# Dynein light chain and a nanobody: a review of mutations at the interface

The target is dynein light chain, and the binder is a nanobody whose residues are numbered sequentially along the chain.

Target sequence: MGSSTDRTVTVKSVDMSQEMQSDALEITNRAVEQFTMEKDIAAQIKREFDKKFQPTWHCIVGKSFGSYVTHETRHFIYFYIGNLAVLLFKSG

Starting nanobody: QVQLQESGGGLVQAGGSLRLSCAGSGRMVNIKSVAWFRQAPGKEREFVSSIFNSGSLKVYRDSVKGRFTIARDNAANAVYLQMNSLKPEDTAVYYCAAQVSFKSYHYWGQGTQVTVSS

Computed backbone of the complex, before any changes:
Amino acid sequence: MGSSTDRTVTVKSVDMSQEMQSDALEITNRAVEQFTMEKDIAAQIKREFDKKFQPTWHCIVGKSFGSYVTHETRHFIYFYIGNLAVLLFKSG
Amino acid sequence: QVQLQESGGGLVQAGGSLRLSCAGSGRMVNIKSVAWFRQAPGKEREFVSSIFNSGSLKVYRDSVKGRFTIARDNAANAVYLQMNSLKPEDTAVYYCAAQVSFKSYHYWGQGTQVTVSS
């Protein structure tokens, strides 16, 4: 059965335009359908964001992690897609 | 031209429920997603929840996850926000907005007041 067709996203923290947020969620949804390793998911999200919104983006994907980062204003999102946490931000 | 109309707001006691509706009228073009935003007096408008046209993603801000449920009824050309376990901090004007592919939210409703008393 298509158990992966409906996903729930929880936005934990965001400082980002609504367009950019929408893109982050769509790109992530495609990445989790295509890749199983967390590092590959993170790499795909980062690469697509660098291409669309200019370097330099950073992405961390995992089920549990602490983080402390400095980001450019309006270029940060932290969300869960299902049980997977995604941190995406621009710095540099 | 597309118009969005919110309904279902009102006064409710804490712990209560309300169901907001966002009905579209006119020609609905390629809508990517429909979202609910809210704005309390003196605060910035904030994202609450959204549903993508494909139905593959339902998105919630953390503070409403588990209390609010978003759903779409394509036959009625409407999106609903079921709000349960309401708290005084949910008090705001709620707006629905529709996003056309790869652009900002183009279409906005007039807003519906939700007031949660303790």

Every structure here is a computed model, and every change in binding was judged by how confident a structure predictor was in the interface, with no laboratory measurement behind it.

## Glutamine 99 to methionine

Changing glutamine 99 to methionine made the nanobody less likely to bind, by the model, so the starting design remained the parent. Gln99 sits in CDR3, where its polar side chain formed a hydrogen bond to the target's Ser22, a small polar residue on a helix. Met99 still lay against Ser22, but the hydrogen bond was gone. The likely reason is that methionine's oily side chain cannot replace a polar partner for serine.

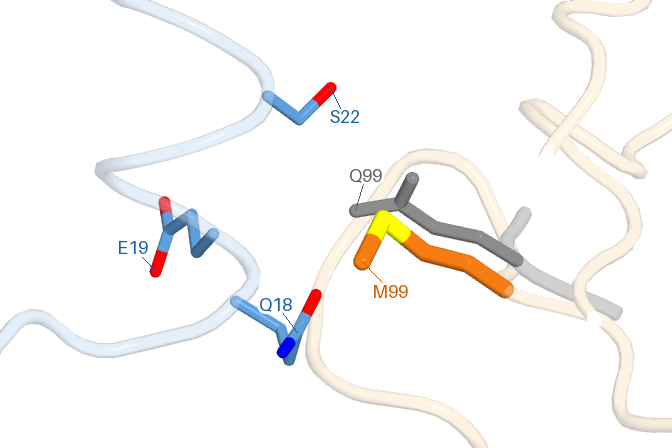
Glutamine 99 to methionine, with the old side chain in gray, the new one in orange and the target's Gln18, Glu19 and Ser22 in blue. Throughout, dashed lines are the polar contacts of just the one model drawn; the text counts only contacts that most of the models share.

## Leucine 57 to asparagine

The mutation of leucine 57 to asparagine was predicted to be strongly deleterious, and the parent was kept. Leu57, in CDR2, had rested on the target's Leu25 and Asn29, neighbors on the same helix. With asparagine, the model could not settle on a trustworthy arrangement of the two proteins, so no contacts of the new residue can be described. A plausible reading is that a shorter, polar side chain gave up greasy contact with Leu25 that the parent relied on.

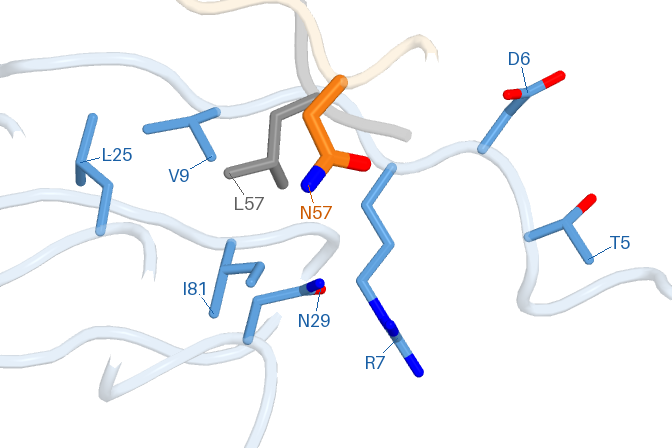
Leucine 57 to asparagine, laid onto the parent's pose, near the target's Arg7, Val9, Leu25 and Asn29.

## Histidine 106 to phenylalanine

Replacing histidine 106 with phenylalanine gave a variant that ranked higher than the starting design, and it became the new parent. His106, near the end of CDR3, had no lasting contact with the target. Phe106 made only a light touch on the target's Gln18. Elsewhere, Leu57 gained contact with the target's Arg7, while the binder's Phe52 lost its contact with Ser22. These changes are small and mixed, and they do not fully explain the predicted gain.

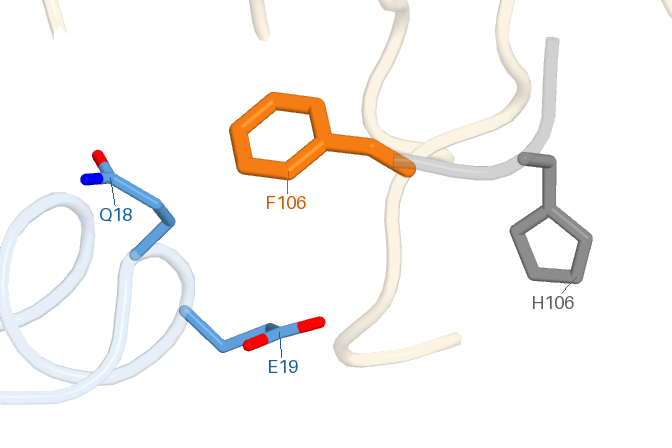
Histidine 106 to phenylalanine, near the target's Gln18 and Glu19.

## Tyrosine 105 to isoleucine

Swapping tyrosine 105 for isoleucine was predicted to be neutral, and the parent stayed in place. In this parent, Tyr105 of CDR3 only grazed the target's Glu19, and Ile105 had no stable contact at all. Exchanging an aromatic ring for a smaller aliphatic side chain therefore cost little that the model could register, probably because there was so little contact to lose.

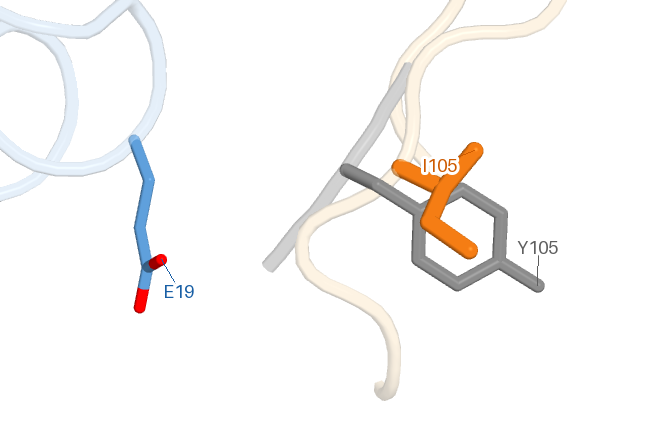
Tyrosine 105 to isoleucine, near the target's Glu19.

## Glutamine 99 to glycine

With glutamine 99 changed to glycine, the modelled interface deteriorated severely, and the mutation was not carried forward. The parent's Gln99 again offered its hydrogen bond to the target's Ser22. Glycine has no side chain with which to make that bond or to cover the serine. The model also lost confidence in how the two proteins fit together, so the new contacts cannot be read. Loss of the whole side chain is the simplest explanation, though added looseness in the CDR3 loop could also have contributed.

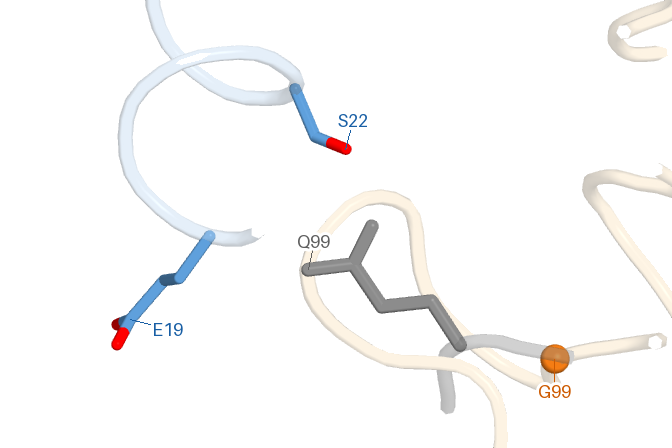
Glutamine 99 to glycine, near the target's Glu19 and Ser22.

## Serine 56 to glycine

Serine 56 to glycine left the predicted ranking about where it was, so the parent did not change. Ser56 lies in CDR2, and its backbone had been hydrogen bonded to the backbone of the target's Arg7. In the variant that bond was absent, and the neighboring Leu57 no longer touched the target's Leu25. Glycine still has a backbone capable of hydrogen bonding, so the lost bond probably reflects a small local shift rather than missing chemistry. The model did not penalize it.

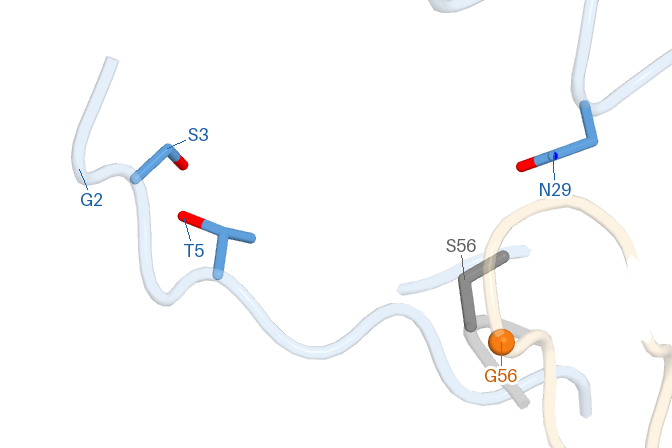
Serine 56 to glycine, with the target's Gly2, Ser3, Thr5 and Asn29 nearby.

## Phenylalanine 106 to serine

Taking phenylalanine 106 to serine made no real difference to predicted binding, and the parent kept its phenylalanine. The light touch on the target's Gln18 disappeared, since serine is small and made no steady contact of its own. Meanwhile, the binder's Phe52 regained its place against the target's Ser22.

This result bears on the earlier histidine mutation. If serine does about as well as phenylalanine here, the aromatic ring may not be what produced the gain; removing histidine could matter as much.

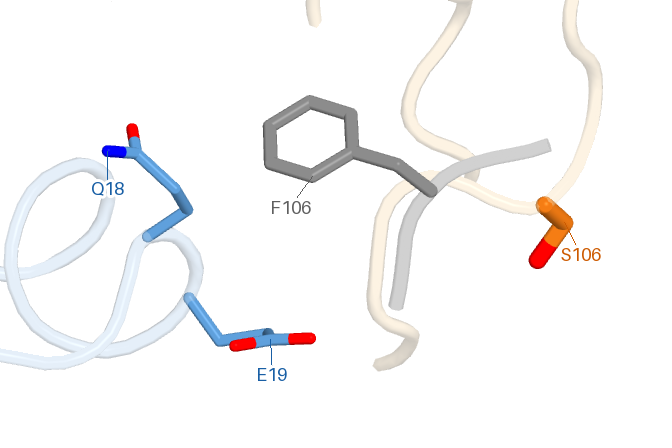
Phenylalanine 106 to serine, near the target's Gln18 and Glu19.

## Leucine 57 to glutamine

Leucine 57 to glutamine was predicted to bind far more weakly, and the parent was retained. In this parent, Leu57 touched the target's Arg7, Leu25 and Asn29. Gln57 instead lay against Val9 and formed a hydrogen bond to Asn29. The binder's Lys32 gained contact with the target's Glu26, but the backbone bond between Ser56 and Arg7 was lost.

Glutamine is longer than asparagine and did find a polar partner, yet the outcome was still poor. Together, the two variants suggest that this spot calls for a nonpolar side chain, and that one new hydrogen bond does not make up for its loss.

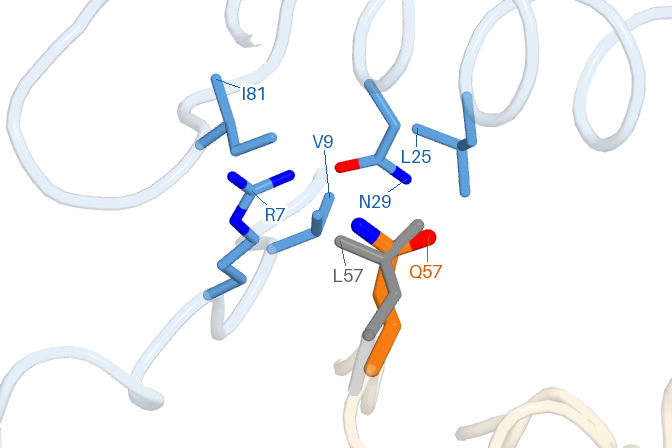
Leucine 57 to glutamine, near the target's Arg7, Val9, Leu25 and Asn29.

## Lysine 32 to arginine

Changing lysine 32 to arginine improved the modelled interface, and this variant became the new parent, carrying Arg32 along with Phe106. Lys32, in CDR1, had formed salt bridges with the target's Asp23 and Glu26, two acidic residues on the helix. Arg32 kept both salt bridges and also lay against Ser22 and Glu26. The binder's Phe52 returned to Ser22 as well. Arginine probably suits this acidic patch because it keeps the positive charge while offering a larger, flatter group to cover the surface.

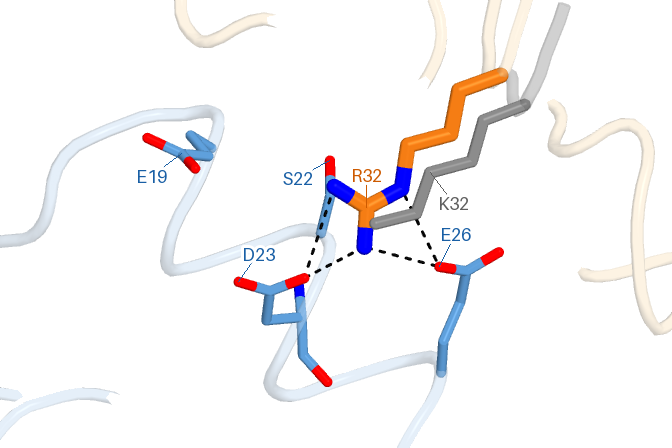
Lysine 32 to arginine, near the target's Glu19, Ser22, Asp23 and Glu26.

## Serine 104 to aspartate

Putting aspartate in place of serine 104 ranked level with the parent, which was left unchanged. Ser104, in CDR3, rested against the target's Glu19. Asp104 kept that contact but placed a second negative charge near the glutamate. Like charges repel, so some penalty might be expected, but none was evident in the ranking. The site may be exposed enough to water to soften the effect.

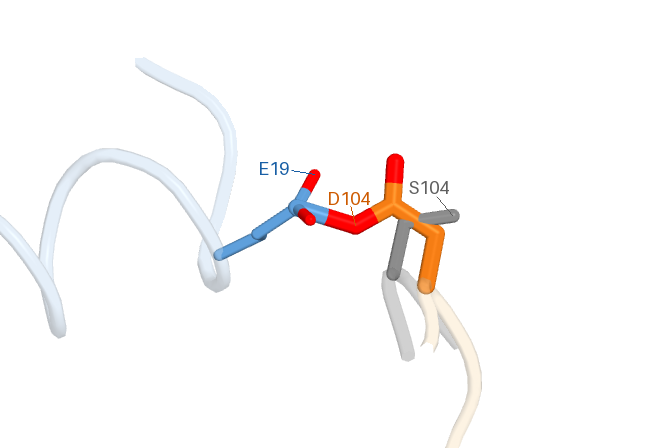
Serine 104 to aspartate, near the target's Glu19.

## Methionine 28 to leucine

Methionine 28 to leucine was predicted to be neutral, and the parent carried on. Residue 28 belongs to CDR1 and had no steady contact with the target before or after the mutation. The one visible change was in CDR3, where Tyr105 took up contact with the target's Gln18 as Phe106 gave it up. Exchanging one nonpolar side chain for another away from the interface would be expected to matter little.

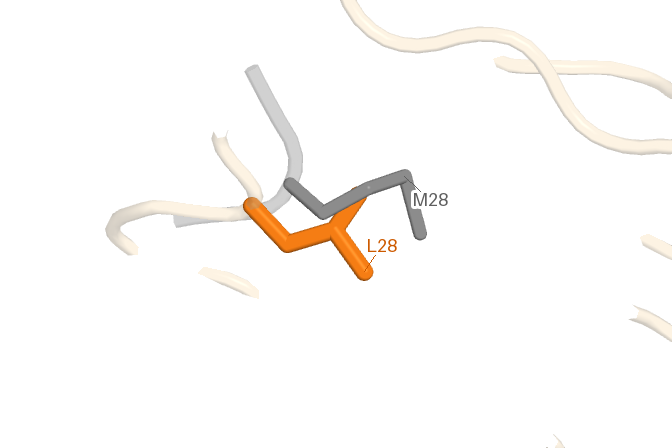
Methionine 28 to leucine, at a position with no target residue close enough to be drawn.

## Valine 59 to phenylalanine

The variant with valine 59 changed to phenylalanine was, by the model, about as likely to bind as its parent, and it was not adopted. Val59, in CDR2, touched the target's Val9 and Leu25. Phe59 kept both and reached Arg7 and Asn29 too, but the whole pose shifted.

In the new pose, the binder's Phe47 gained contact with Val9 and Leu25, and the Ser56 backbone bonded to that of the target's Thr5. Against this, Arg32 lost its contact with Ser22, and Phe52 lost both Ser22 and Leu25. The new contacts may roughly have offset the lost ones.

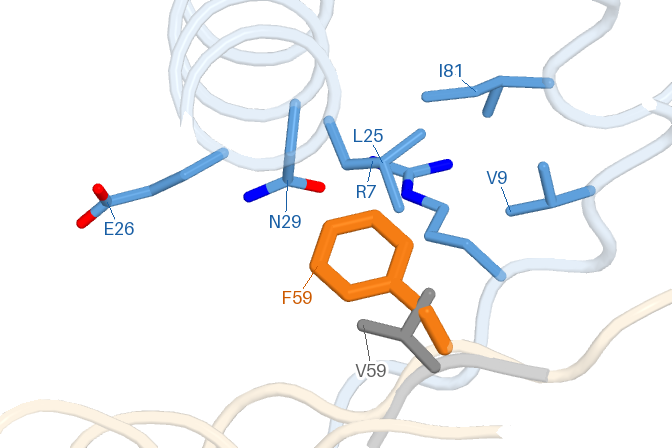
Valine 59 to phenylalanine, with the old binder laid onto the new pose, near the target's Arg7, Val9, Leu25 and Asn29.

## Phenylalanine 52 to glutamate

Phenylalanine 52 to glutamate was predicted to be severely deleterious, leaving the parent as it was. Phe52, in CDR2, covered the target's Ser22, Leu25 and Glu26. Glu52 held no steady contact with any of them. The mutation replaced a large aromatic ring with a negative charge beside an acidic residue of the target, so lost nonpolar contact and repulsion from Glu26 are both likely contributors. This variant alone cannot separate them.

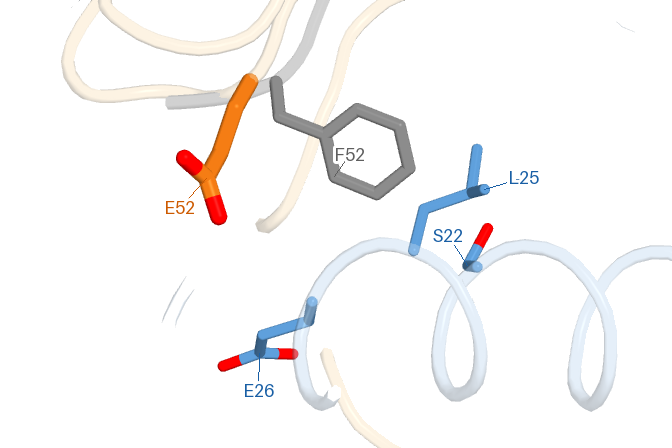
Phenylalanine 52 to glutamate, near the target's Ser22, Leu25 and Glu26.

## Lysine 103 to glutamine

Lysine 103 to glutamine brought no meaningful change in the ranking, and the parent stood. This CDR3 residue made only marginal contact with the target's Glu19, and glutamine did the same. Removing a positive charge near a glutamate could in principle hurt, but Lys103 formed no salt bridge in the model, which probably explains why its charge was dispensable.

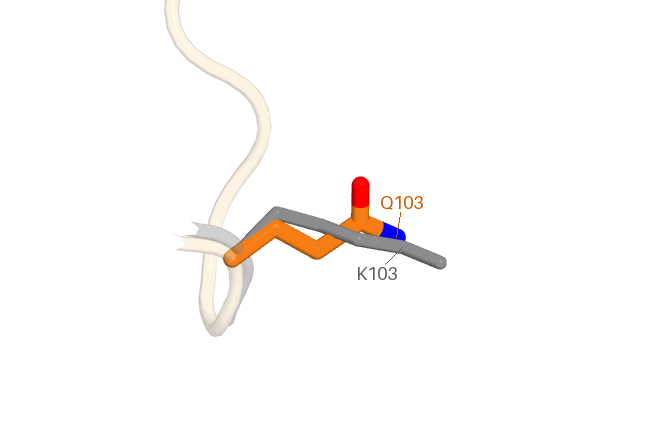
Lysine 103 to glutamine, at a position with no target residue close enough to be drawn.

## Arginine 32 to proline

Replacing arginine 32 with proline made predicted binding much weaker, and arginine was kept. The mutation removed the salt bridges with the target's Asp23 and Glu26 and the contacts with Ser22 and Glu26. The binder's Phe52 also lost Ser22, while Phe102 gained contact with Glu26. Proline carries no charge to answer the two acids, and that is the most direct explanation, although its rigid backbone may also have disturbed CDR1.

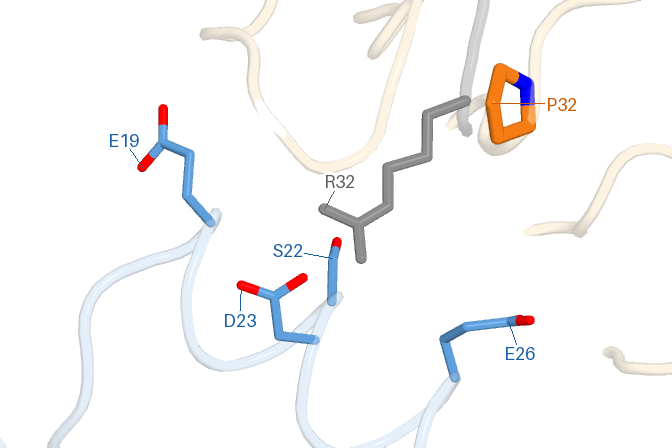
Arginine 32 to proline, near the target's Glu19, Ser22, Asp23 and Glu26.

## Serine 104 to glycine

Serine 104 to glycine was another neutral change by prediction, and the parent was not replaced. The contact with the target's Glu19 vanished with the side chain. Since aspartate, which kept the contact, had also ranked level, this small patch of CDR3 contact seems to contribute little to the prediction.

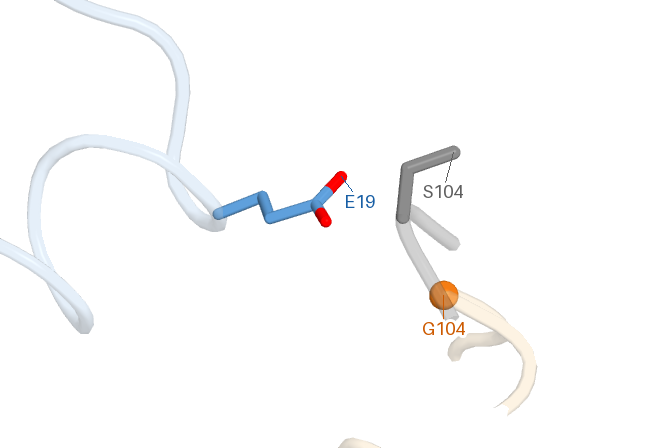
Serine 104 to glycine, near the target's Glu19.

## Serine 56 to glycine, on the arginine 32 parent

Repeated on the newer parent, serine 56 to glycine again neither helped nor hurt in the prediction, and serine stayed. Here Ser56 had a different role from before: it lay against the target's Asp6 and formed a hydrogen bond to it. Gly56 retained only slight contact with Asp6 and Arg7. The target's Asp6 sits in a loop, and a single bond there may be worth little to the model.

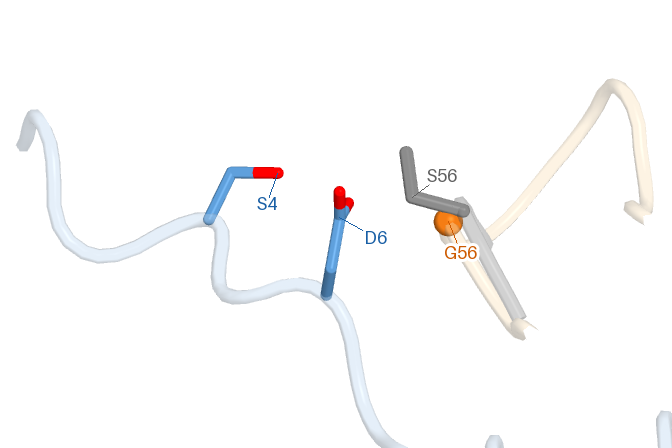
Serine 56 to glycine on the newer parent, near the target's Ser4 and Asp6.

## Valine 59 to isoleucine

Valine 59 to isoleucine ranked far lower than the parent, which was therefore kept. Ile59 still touched the target's Val9 and Leu25, but the pose shifted. Arg32 lost Ser22, and Phe52 lost Ser22 and Leu25, just as with phenylalanine at this position. Phe47 gained Leu25, Leu57 gained Thr5, and the Tyr60 backbone bonded to that of Arg7.

Isoleucine is only slightly larger than valine and equally nonpolar. The contacts do not show why it fared so much worse than phenylalanine.

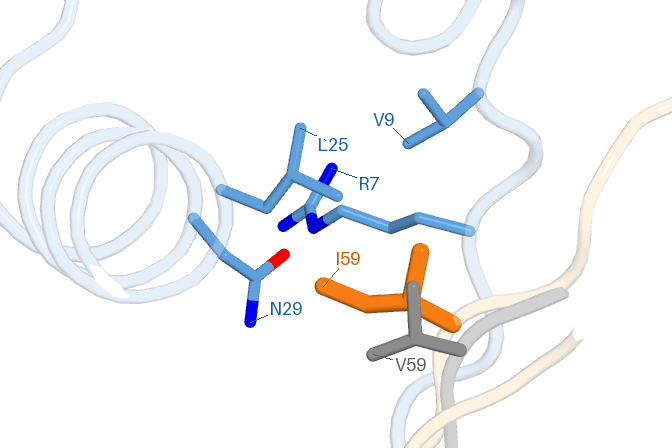
Valine 59 to isoleucine, with the old binder laid onto the new pose, near the target's Arg7, Val9, Leu25 and Asn29.

## The resulting design

The best design carries two mutations, histidine 106 to phenylalanine and lysine 32 to arginine. The model ranks it far above the starting nanobody and is confident in its interface.

Final nanobody: QVQLQESGGGLVQAGGSLRLSCAGSGRMVNIRSVAWFRQAPGKEREFVSSIFNSGSLKVYRDSVKGRFTIARDNAANAVYLQMNSLKPEDTAVYYCAAQVSFKSYFYWGQGTQVTVSS

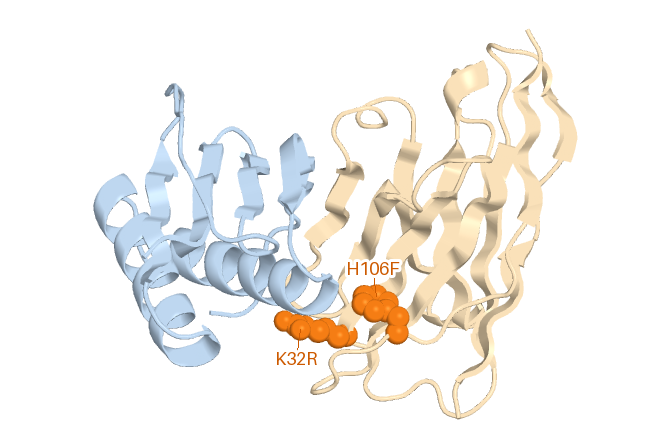
The whole final complex, with the target in pale blue, the binder in pale orange and the side chains that differ from the start as orange spheres.

## What this target wants from a binder

The predictions favor a binder that meets the target's helix with a positive charge, nonpolar side chains and one well-placed polar group.

The charge belongs at position 32, facing the target's Asp23 and Glu26. Arginine ranked above lysine, and proline was very poor. At position 57, beside Leu25 and Asn29, leucine was much preferred to asparagine or glutamine. Position 52 favors phenylalanine over glutamate; other nonpolar residues were not tried. Position 99 favors glutamine, which can hydrogen bond to Ser22, over methionine and, more strongly, over glycine.

Position 59 needs caution. Valine is the safe choice, phenylalanine was tolerated and isoleucine was not, so size alone is no guide.

Along the target's strand, the backbones of Lys58, Tyr60 and Asp62 bond to those of Arg7, Val9 and Val11, and Asp62 also forms a salt bridge with Lys12. These contacts were present at the start and in the final model, but none of the three residues was mutated, so their importance is inferred.

Positions 28, 56, 103, 104 and 105 accepted the changes tried, and offer room to adjust other properties. At 106, phenylalanine ranked above histidine, but serine matched phenylalanine, so an aromatic ring is not clearly required.

The main things to avoid are polar replacements at 57, a negative charge at 52, and loss of the positive charge at 32 or of the hydrogen-bonding side chain at 99.